Mutating a nanobody against a DUF3168 domain-containing protein

The target is a DUF3168 domain-containing protein from Zavarzinia.

Target sequence: MIDPVIARLKATAMPPLRLIEGMAELASLAGKQPRAMPAAYVVPLDERAEPAATTLRVRQRVTVTFGVIVIARNVSDLGRGGASLADLAPVREAVRAALLGWGEGDGVTDSPITFAGGQVLDADAGLVAWQDSFTTALYYQQS

Starting nanobody sequence: DVQLVESGGGLVQPGGSLRLSCAASESFTIYSYDAWYRQGPGEQRELVAVIIGRSSTLYADSVKGRFTISRDNAKNMVYLLMSNLRPEDTAVYYCNRGIFNPWGQGTQVTVSS

Predicted starting complex, target first:
């Protein structure tokens, strides 16, 4: 489901985002900055299966957690986070607006996407990386 | 900043195995970004493997099926298990945690008969 989330963000959160990519592109940065900012990277974080329901065929609810990592320029508010966090706020709000409650109605997820938490992932050299986590569900079932 | 120290490199014959270790000076978070990169002679640093979140992994095509990245949060360790090594795997291997951390000195892996 990562690709549909990327497509959703491209359709609804650009602007303010200038670039939206996935885990492979994040890993390929290898410590360099994105080619355009603010950038978002959609990454899988966790899957946790619930016990299978008792039916004639196996059906199992899986809780899925994914991250949206925003990389943005850290404004020279002496790195205290005030201005750079303010720059992040509209971007993070656009991501939440695009994703909260979304997914089930379009057949992408089996429950609405909800916010799970956020934290600074890294900061250095005039850049900040902020990770927002989102939770949804998928049903895995016998074909 | 997290200080990272790679170890476990060495000389090994083709088909052999090694386990690289990456020790951190500070604790990992549950959903940290940890990766192994390598740089061969005259080459640019390239991705080998990444682990993010609890268990989400990505491998370079050249190592898929032969290498395994893993994390032990209790020990503050990231590992790279390398199996069925080939001469093309000869490189300095670097671990990294987070996105902007500085590179360490790395650990040399040499695959040669």
């Amino acid at each position: 489901m990562i690709d549909p989330v990327i497509a959703r963000l491209k359709a609804t959160a650009m602007p303010p985002l200038r670039l939206i990519e996935g885990m492979a592109e994040l890993a390929s940065l290898a410590g360099k900055q994105p080619r355009a900012m603010p950038a978002a990277y959609v990454v899988p974080l966790d899957e946790r299966a619930e016990p299978a329901a008792t039916t004639l065929r196996v059906r199992q609810r899986v809780t899925v957690t994914f991250g949206v990592i925003v990389i943005a320029r850290n404004v020279s508010d002496l790195g205290r986070g005030g201005a750079s966090l303010a720059d992040l706020a509209p971007v993070r709000e656009a991501v939440r607006a695009a994703l909260l409650g979304w997914g089930e109605g379009d057949g992408v997820t089996d429950s609405p996407i909800t916010f799970a938490g956020g934290q600074v992932l890294d900061a250095d050299a005039g850049l900040v990386a902020w990770q927002d986590s989102f939770t949804t569900a998928l049903y895995y079932q016998q074909s | 900043d997290v200080q990272l120290v790679e170890s476990g490199g060495g000389l090994v014959q083709p088909g052999g195995s090694l386990r690289l270790s990456c020790a951190a000076s500070e604790s990992f978070t549950i959903y940290s970004y940890d990766a192994w990169y390598r740089q061969g002679p005259g080459e640019q640093r390239e991705l080998v493997a990444v682990i993010i979140g609890r268990s989400s992994t990505l491998y370079a095509d050249s190592v898929k099926g032969r290498f395994t990245i893993s994390r032990d949060n209790a020990k503050n360790m990231v590992y790279l298990l390398m199996s069925n090594l080939r001469p093309e795997d000869t490189a300095v291997y670097y671990c990294n945690r987070g996105i902007f951390n500085p590179w360490g000195q790395g650990t040399q892996v040499t695959v040669s008969s």

Every structure and outcome here is a computed prediction, with no experiment to confirm it.

Round 1. Introduce Ser56→Phe and Phe100→Trp into the binder, and predicted binding improves. In CDR2, Ser56 hydrogen-bonds to the backbone of target Pro44; Phe56 gives that up to lie along the strand from Pro44 to Glu47. In CDR3, Trp100 keeps the old ring's contacts around target Ile71, Asp122 and Ala129, while also reaching Gly31 and hydrogen-bonding to the Lys32 backbone. Both larger side chains cover more surface, but neither can be credited alone. The double mutant becomes the parent sequence.

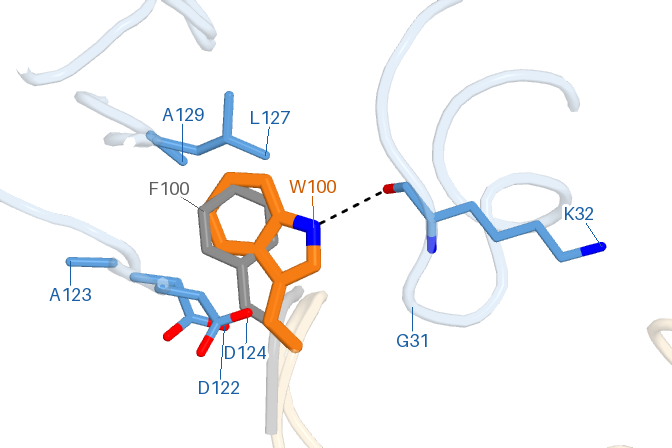
Phe100→Trp, with the old side chain gray, the new one orange, and target residues including Gly31, Lys32 and Asp122 blue. Only one of the repeated predictions is pictured each time, with dashes for its possible hydrogen bonds; the text goes by what most predictions agree on, which may be fewer bonds.

Round 2. The Trp100→Gln variant is predicted to bind far worse than the parent sequence. Tryptophan spans the target's Gly31–Lys32 loop and the strands bearing Ile71, Leu127 and Ala129. With glutamine the binder cannot be placed reliably, which suggests that a smaller, polar side chain cannot replace that broad ring. Trp100 stays.

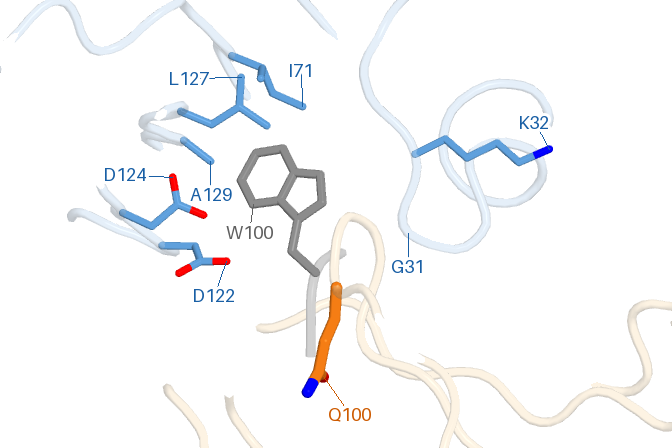
Trp100→Gln among target residues including Lys32, Ile71, Asp122 and Leu127.

Round 3. Modeling suggests that, with Tyr31→Phe and Asn101→Asp, the binder loses affinity. In CDR1, Tyr31 rests against target Leu45, whereas Phe31 only grazes Leu121. In CDR3, Asn101 brushes target Asp122, but Asp101 makes no lasting contact. Lost packing or repulsion between the aspartates could be responsible, and neither mutation is kept.

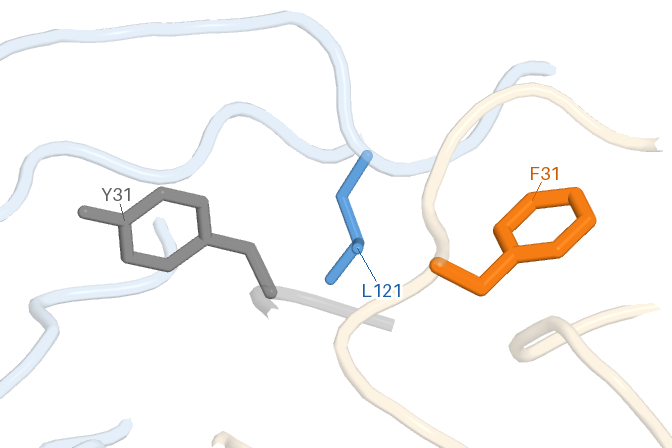
Tyr31→Phe near target Leu121, with the old binder laid onto the new pose.

Round 4. Introduce Arg54→Thr in CDR2 and you get essentially no shift in predicted binding. Both residues form a backbone-to-backbone hydrogen bond with target Leu45. Threonine removes a positive charge near target Arg48 and adds hydrogen bonds to Leu45 and Asp46, without clear benefit. The backbone pairing may matter more than the side chain here. The parent sequence retains Arg54.

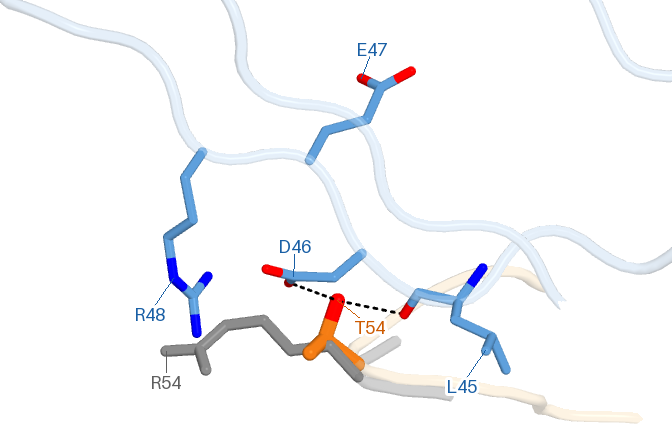
Arg54→Thr beside target Leu45, Asp46, Glu47 and Arg48.

Round 5. The Tyr33→Met variant is expected to bind better. This CDR1 position meets Leu26 and Ala27 on a target helix. Methionine keeps that packing but loses tyrosine's hydrogen bond to the Ala27 backbone, while binder Ile99 gains contact with target Leu29. A flexible, nonpolar chain may settle against the helix more easily than a rigid ring. Met33 joins the parent sequence.

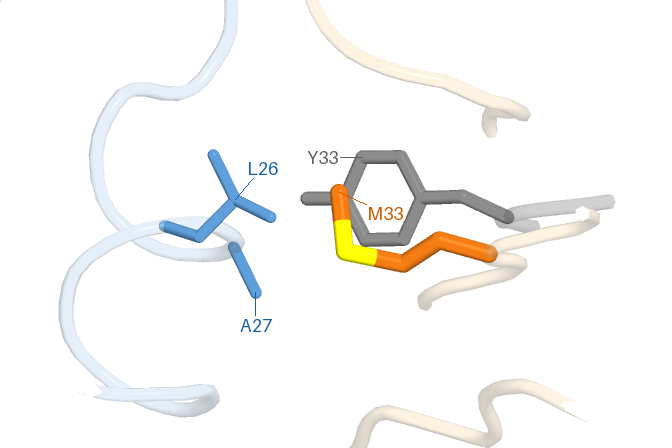
Tyr33→Met beside target Leu26 and Ala27.

Round 6. With Gly53→Asp in CDR2, modeling suggests that the binder loses affinity. Glycine only skims target Pro44 and Leu45, while aspartate brings a negative charge close to target Asp46. Binder Arg54 also loses its backbone hydrogen bond with target Leu45, and binder Tyr31 loses its packing there. Repulsion and crowding may both contribute, and Gly53 stays.

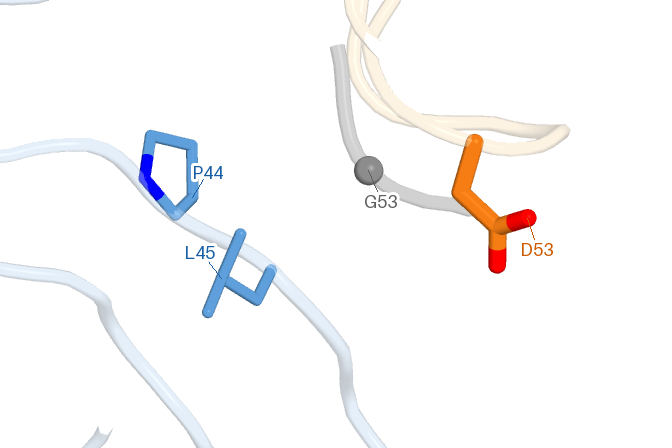
Gly53→Asp beside target Pro44 and Leu45.

Round 7. Combine Val50→Ile with Ile99→Arg and the result is a large decline in predicted binding. In the parent sequence, Val50 of CDR2 touches target Met23 and Ala27, and Ile99 of CDR3 touches target Leu26 and Leu29. The variant yields no trustworthy placement. A long, charged arginine among leucines is a plausible cause, though extra bulk at position 50 could also matter. Both mutations are dropped.

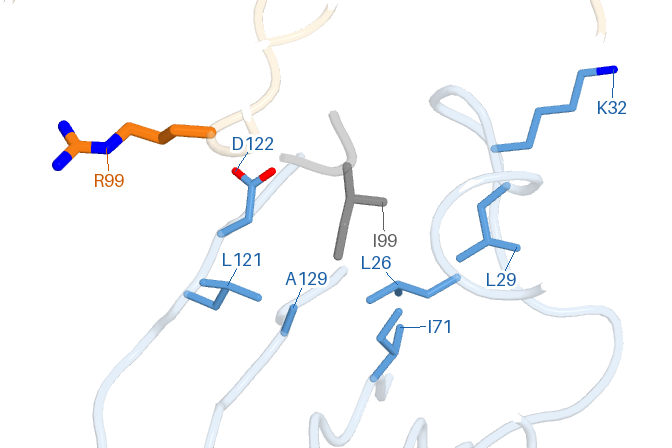
Ile99→Arg near target Leu26, Leu29, Ile71 and Asp122, with the variant laid onto the earlier design's pose.

Round 8. The Val50→Asp variant is predicted to bind far worse. Aspartate still touches target Ala27 but loses Met23, and the binder's framework Tyr37 loses its hydrogen bond to the Ala27 backbone. Burying a carboxylate against this nonpolar helix face probably strips it of water without offering a partner in return. Val50 remains.

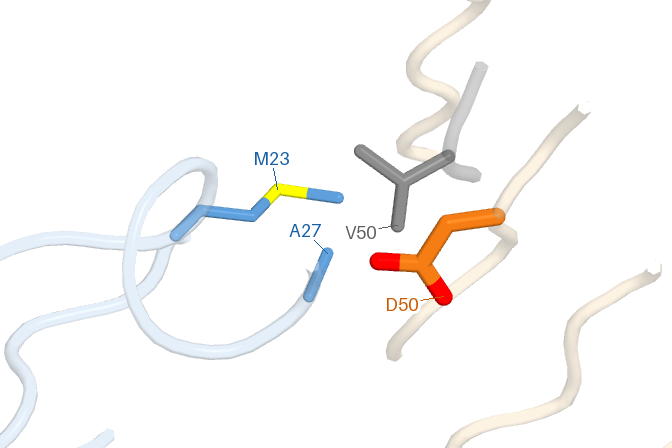
Val50→Asp beside target Met23 and Ala27.

Round 9. Modeling suggests that, upon Ile99→Tyr, the binder loses much of its affinity. Tyrosine keeps contact with target Leu26 and reaches Leu121 and Ala129, but gives up Leu29 and the hydrogen bonds from its own backbone to target Gly31 and Asp122. Binder Trp100 also loses its bond to target Lys32. The ring seems too bulky to let CDR3 sit as before, and Ile99 is retained.

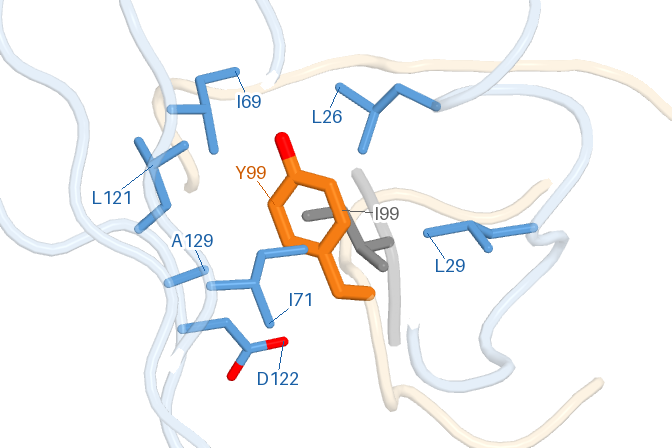
Ile99→Tyr among target residues including Leu26, Leu29, Leu121 and Asp122.

Round 10. Introduce Gly53→Asn and predicted binding declines. Asparagine adds a hydrogen bond to the backbone of target Leu45, but binder Arg54 loses both its own backbone bond there and its salt bridge to target Asp46. Since asparagine is neutral, charge alone is unlikely to explain this position's sensitivity. The mutation is discarded.

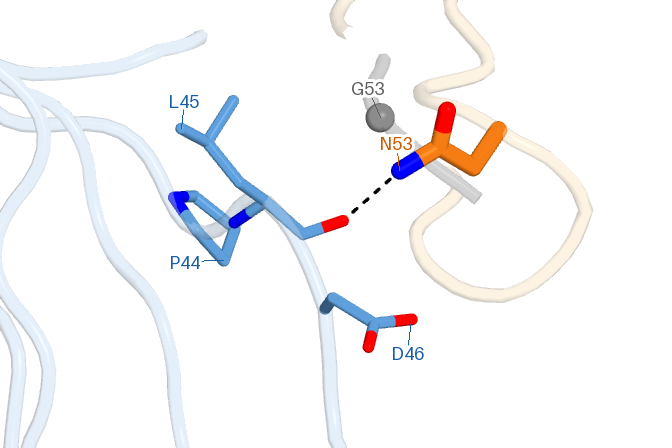
Gly53→Asn beside target Pro44, Leu45 and Asp46.

Round 11. The Gly53→Leu variant is expected to bind far worse. No dependable model of the complex emerges, so there are no new contacts to inspect. Where glycine skims target Pro44 and Leu45, there may simply be no room for a branched side chain, even a nonpolar one. The parent sequence is unchanged.

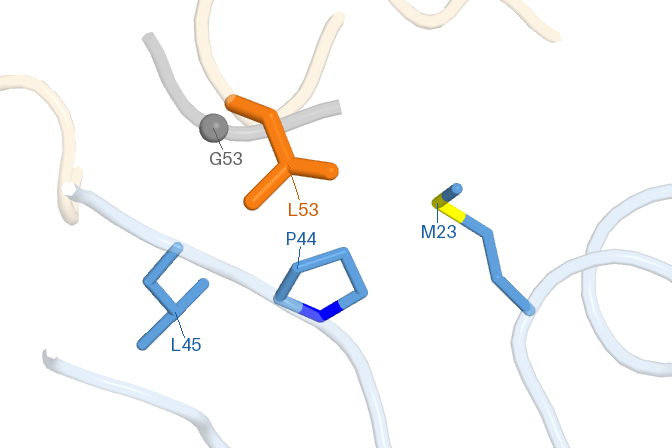
Gly53→Leu beside target Met23, Pro44 and Leu45.

Round 12. With Tyr31→Lys, modeling suggests that the binder retains about the same affinity. Tyrosine's packing against target Leu45 and Gln119 gives way to a salt bridge with Asp122. Binder Ser32 gains a hydrogen bond to target Gln131, while binder Ile99 exchanges packing against target Leu29 for Asp122. Gains and losses appear to cancel, and Tyr31 stays.

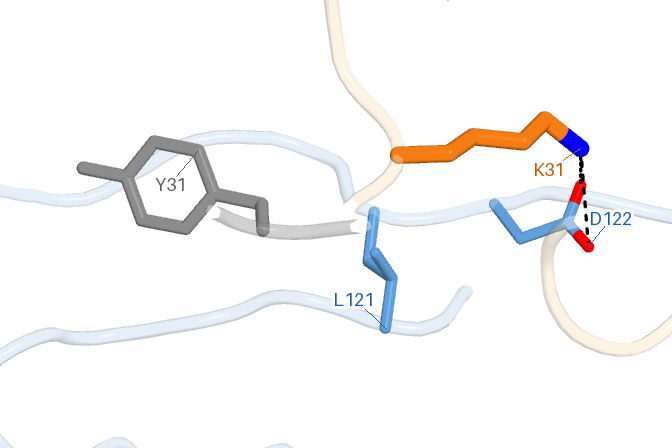
Tyr31→Lys near target Leu121 and Asp122, with the old binder laid onto the new pose.

Round 13. Introduce Leu58→Glu in CDR2 and you get an improvement in predicted binding. Leucine touches target Met23 and Ala24, whereas glutamate touches only Met23 and forms no salt bridge. The contacts do not explain the gain, although a polar tip might suit this position if it faces water. Glu58 enters the parent sequence.

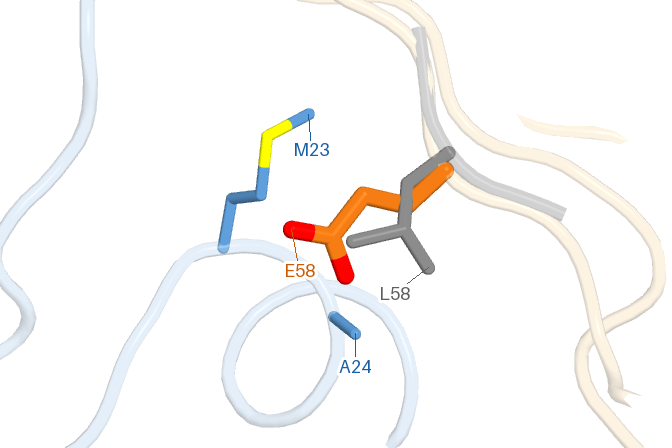
Leu58→Glu beside target Met23 and Ala24.

Round 14. The variant with Phe56→Gly and Glu58→Pro is predicted to bind far worse. Phenylalanine covers target Pro44 through Glu47, but glycine scarcely reaches Leu45. Position 58 moves from target Met23 to Pro44, and the whole binder shifts, with its Val50 leaving target Ala27. Losing the ring and constraining the backbone with proline could each do harm, and their effects cannot be separated. Neither is carried forward.

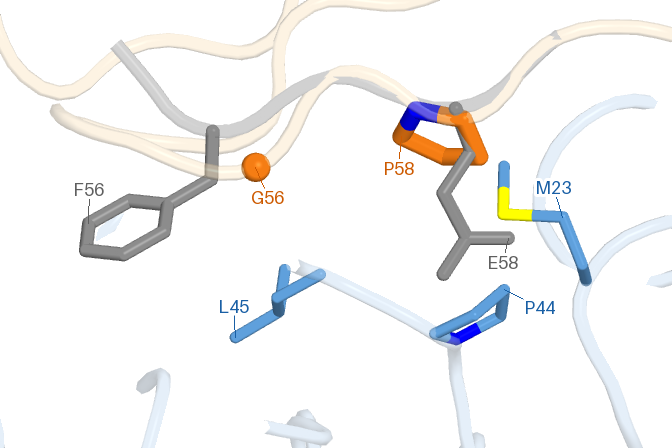
Phe56→Gly and Glu58→Pro near target Met23, Pro44 and Leu45, with the old binder laid onto the new pose.

Round 15. Modeling suggests that, upon Gly53→Tyr, affinity falls sharply. Unlike glycine, the ring leans on target Asp46, but binder Arg54 again loses its backbone bond with target Leu45 and its salt bridge to Asp46. Acidic, polar, aliphatic and aromatic replacements all fare worse, pointing to a need for glycine's small size or backbone freedom. Gly53 is kept.

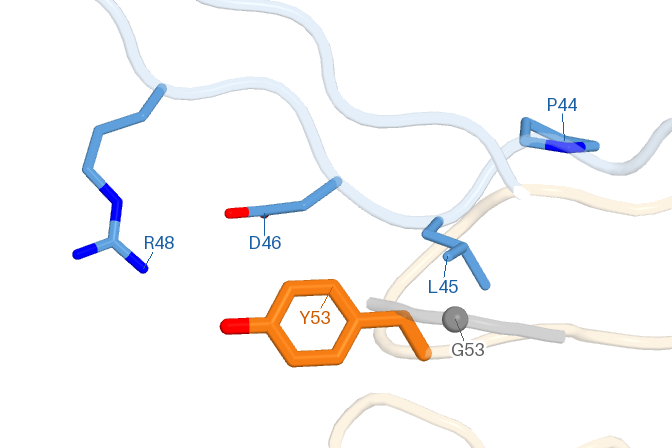
Gly53→Tyr beside target Pro44, Leu45, Asp46 and Arg48.

Round 16. Introduce Met33→Leu and predicted binding stays about level. Leucine meets target Leu26 and Ala27 just as methionine does, and binder Ile52 picks up contact with target Leu45. Either medium-sized nonpolar side chain seems to suit the helix. Met33 stays.

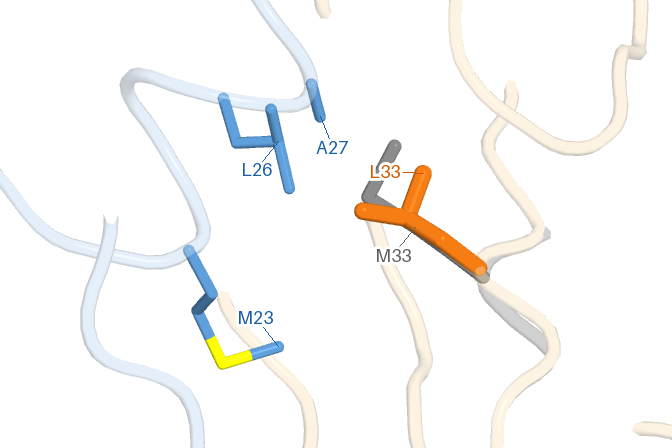
Met33→Leu beside target Met23, Leu26 and Ala27.

The best design is the parent sequence established in round 13, carrying Tyr33→Met, Ser56→Phe, Leu58→Glu and Phe100→Trp. It is predicted to bind far better than the starting nanobody, and its interface is modeled with confidence.

Final sequence: DVQLVESGGGLVQPGGSLRLSCAASESFTIYSMDAWYRQGPGEQRELVAVIIGRSFTEYADSVKGRFTISRDNAKNMVYLLMSNLRPEDTAVYYCNRGIWNPWGQGTQVTVSS

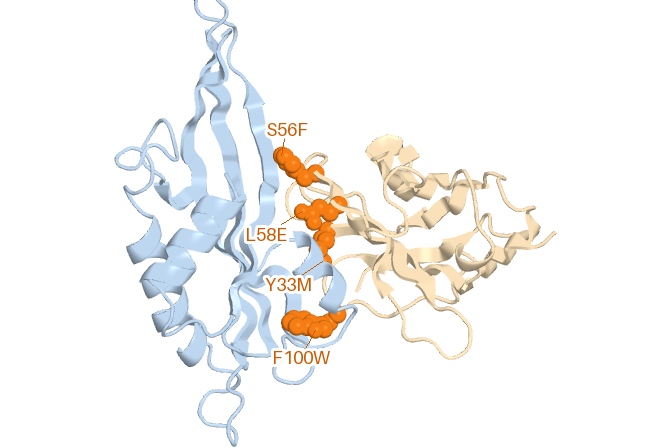
The final complex, with the target pale blue, the binder pale orange, and side chains that differ from the start as orange spheres.

Against this target, the predictions favor nonpolar packing that leaves backbone hydrogen bonds intact. In CDR3, that means a large aromatic at position 100 and isoleucine at 99, between the target's Gly31 loop and Asp122 strand. Facing the target helix at Met23 to Ala27, they favor methionine or leucine at binder position 33 and valine at 50, with glutamate preferred over leucine at 58. Along the target's Pro44 strand, they favor glycine at binder position 53, which appears to protect the backbone pairing of residue 54, and probably a ring at 56, though that is never tested alone.

Binder positions 31 and 54 look more forgiving, accepting lysine and threonine respectively. The changes to avoid, by these predictions, are glutamine at 100, a bulky ring at 99, a negative charge at 50 and an added side chain at 53.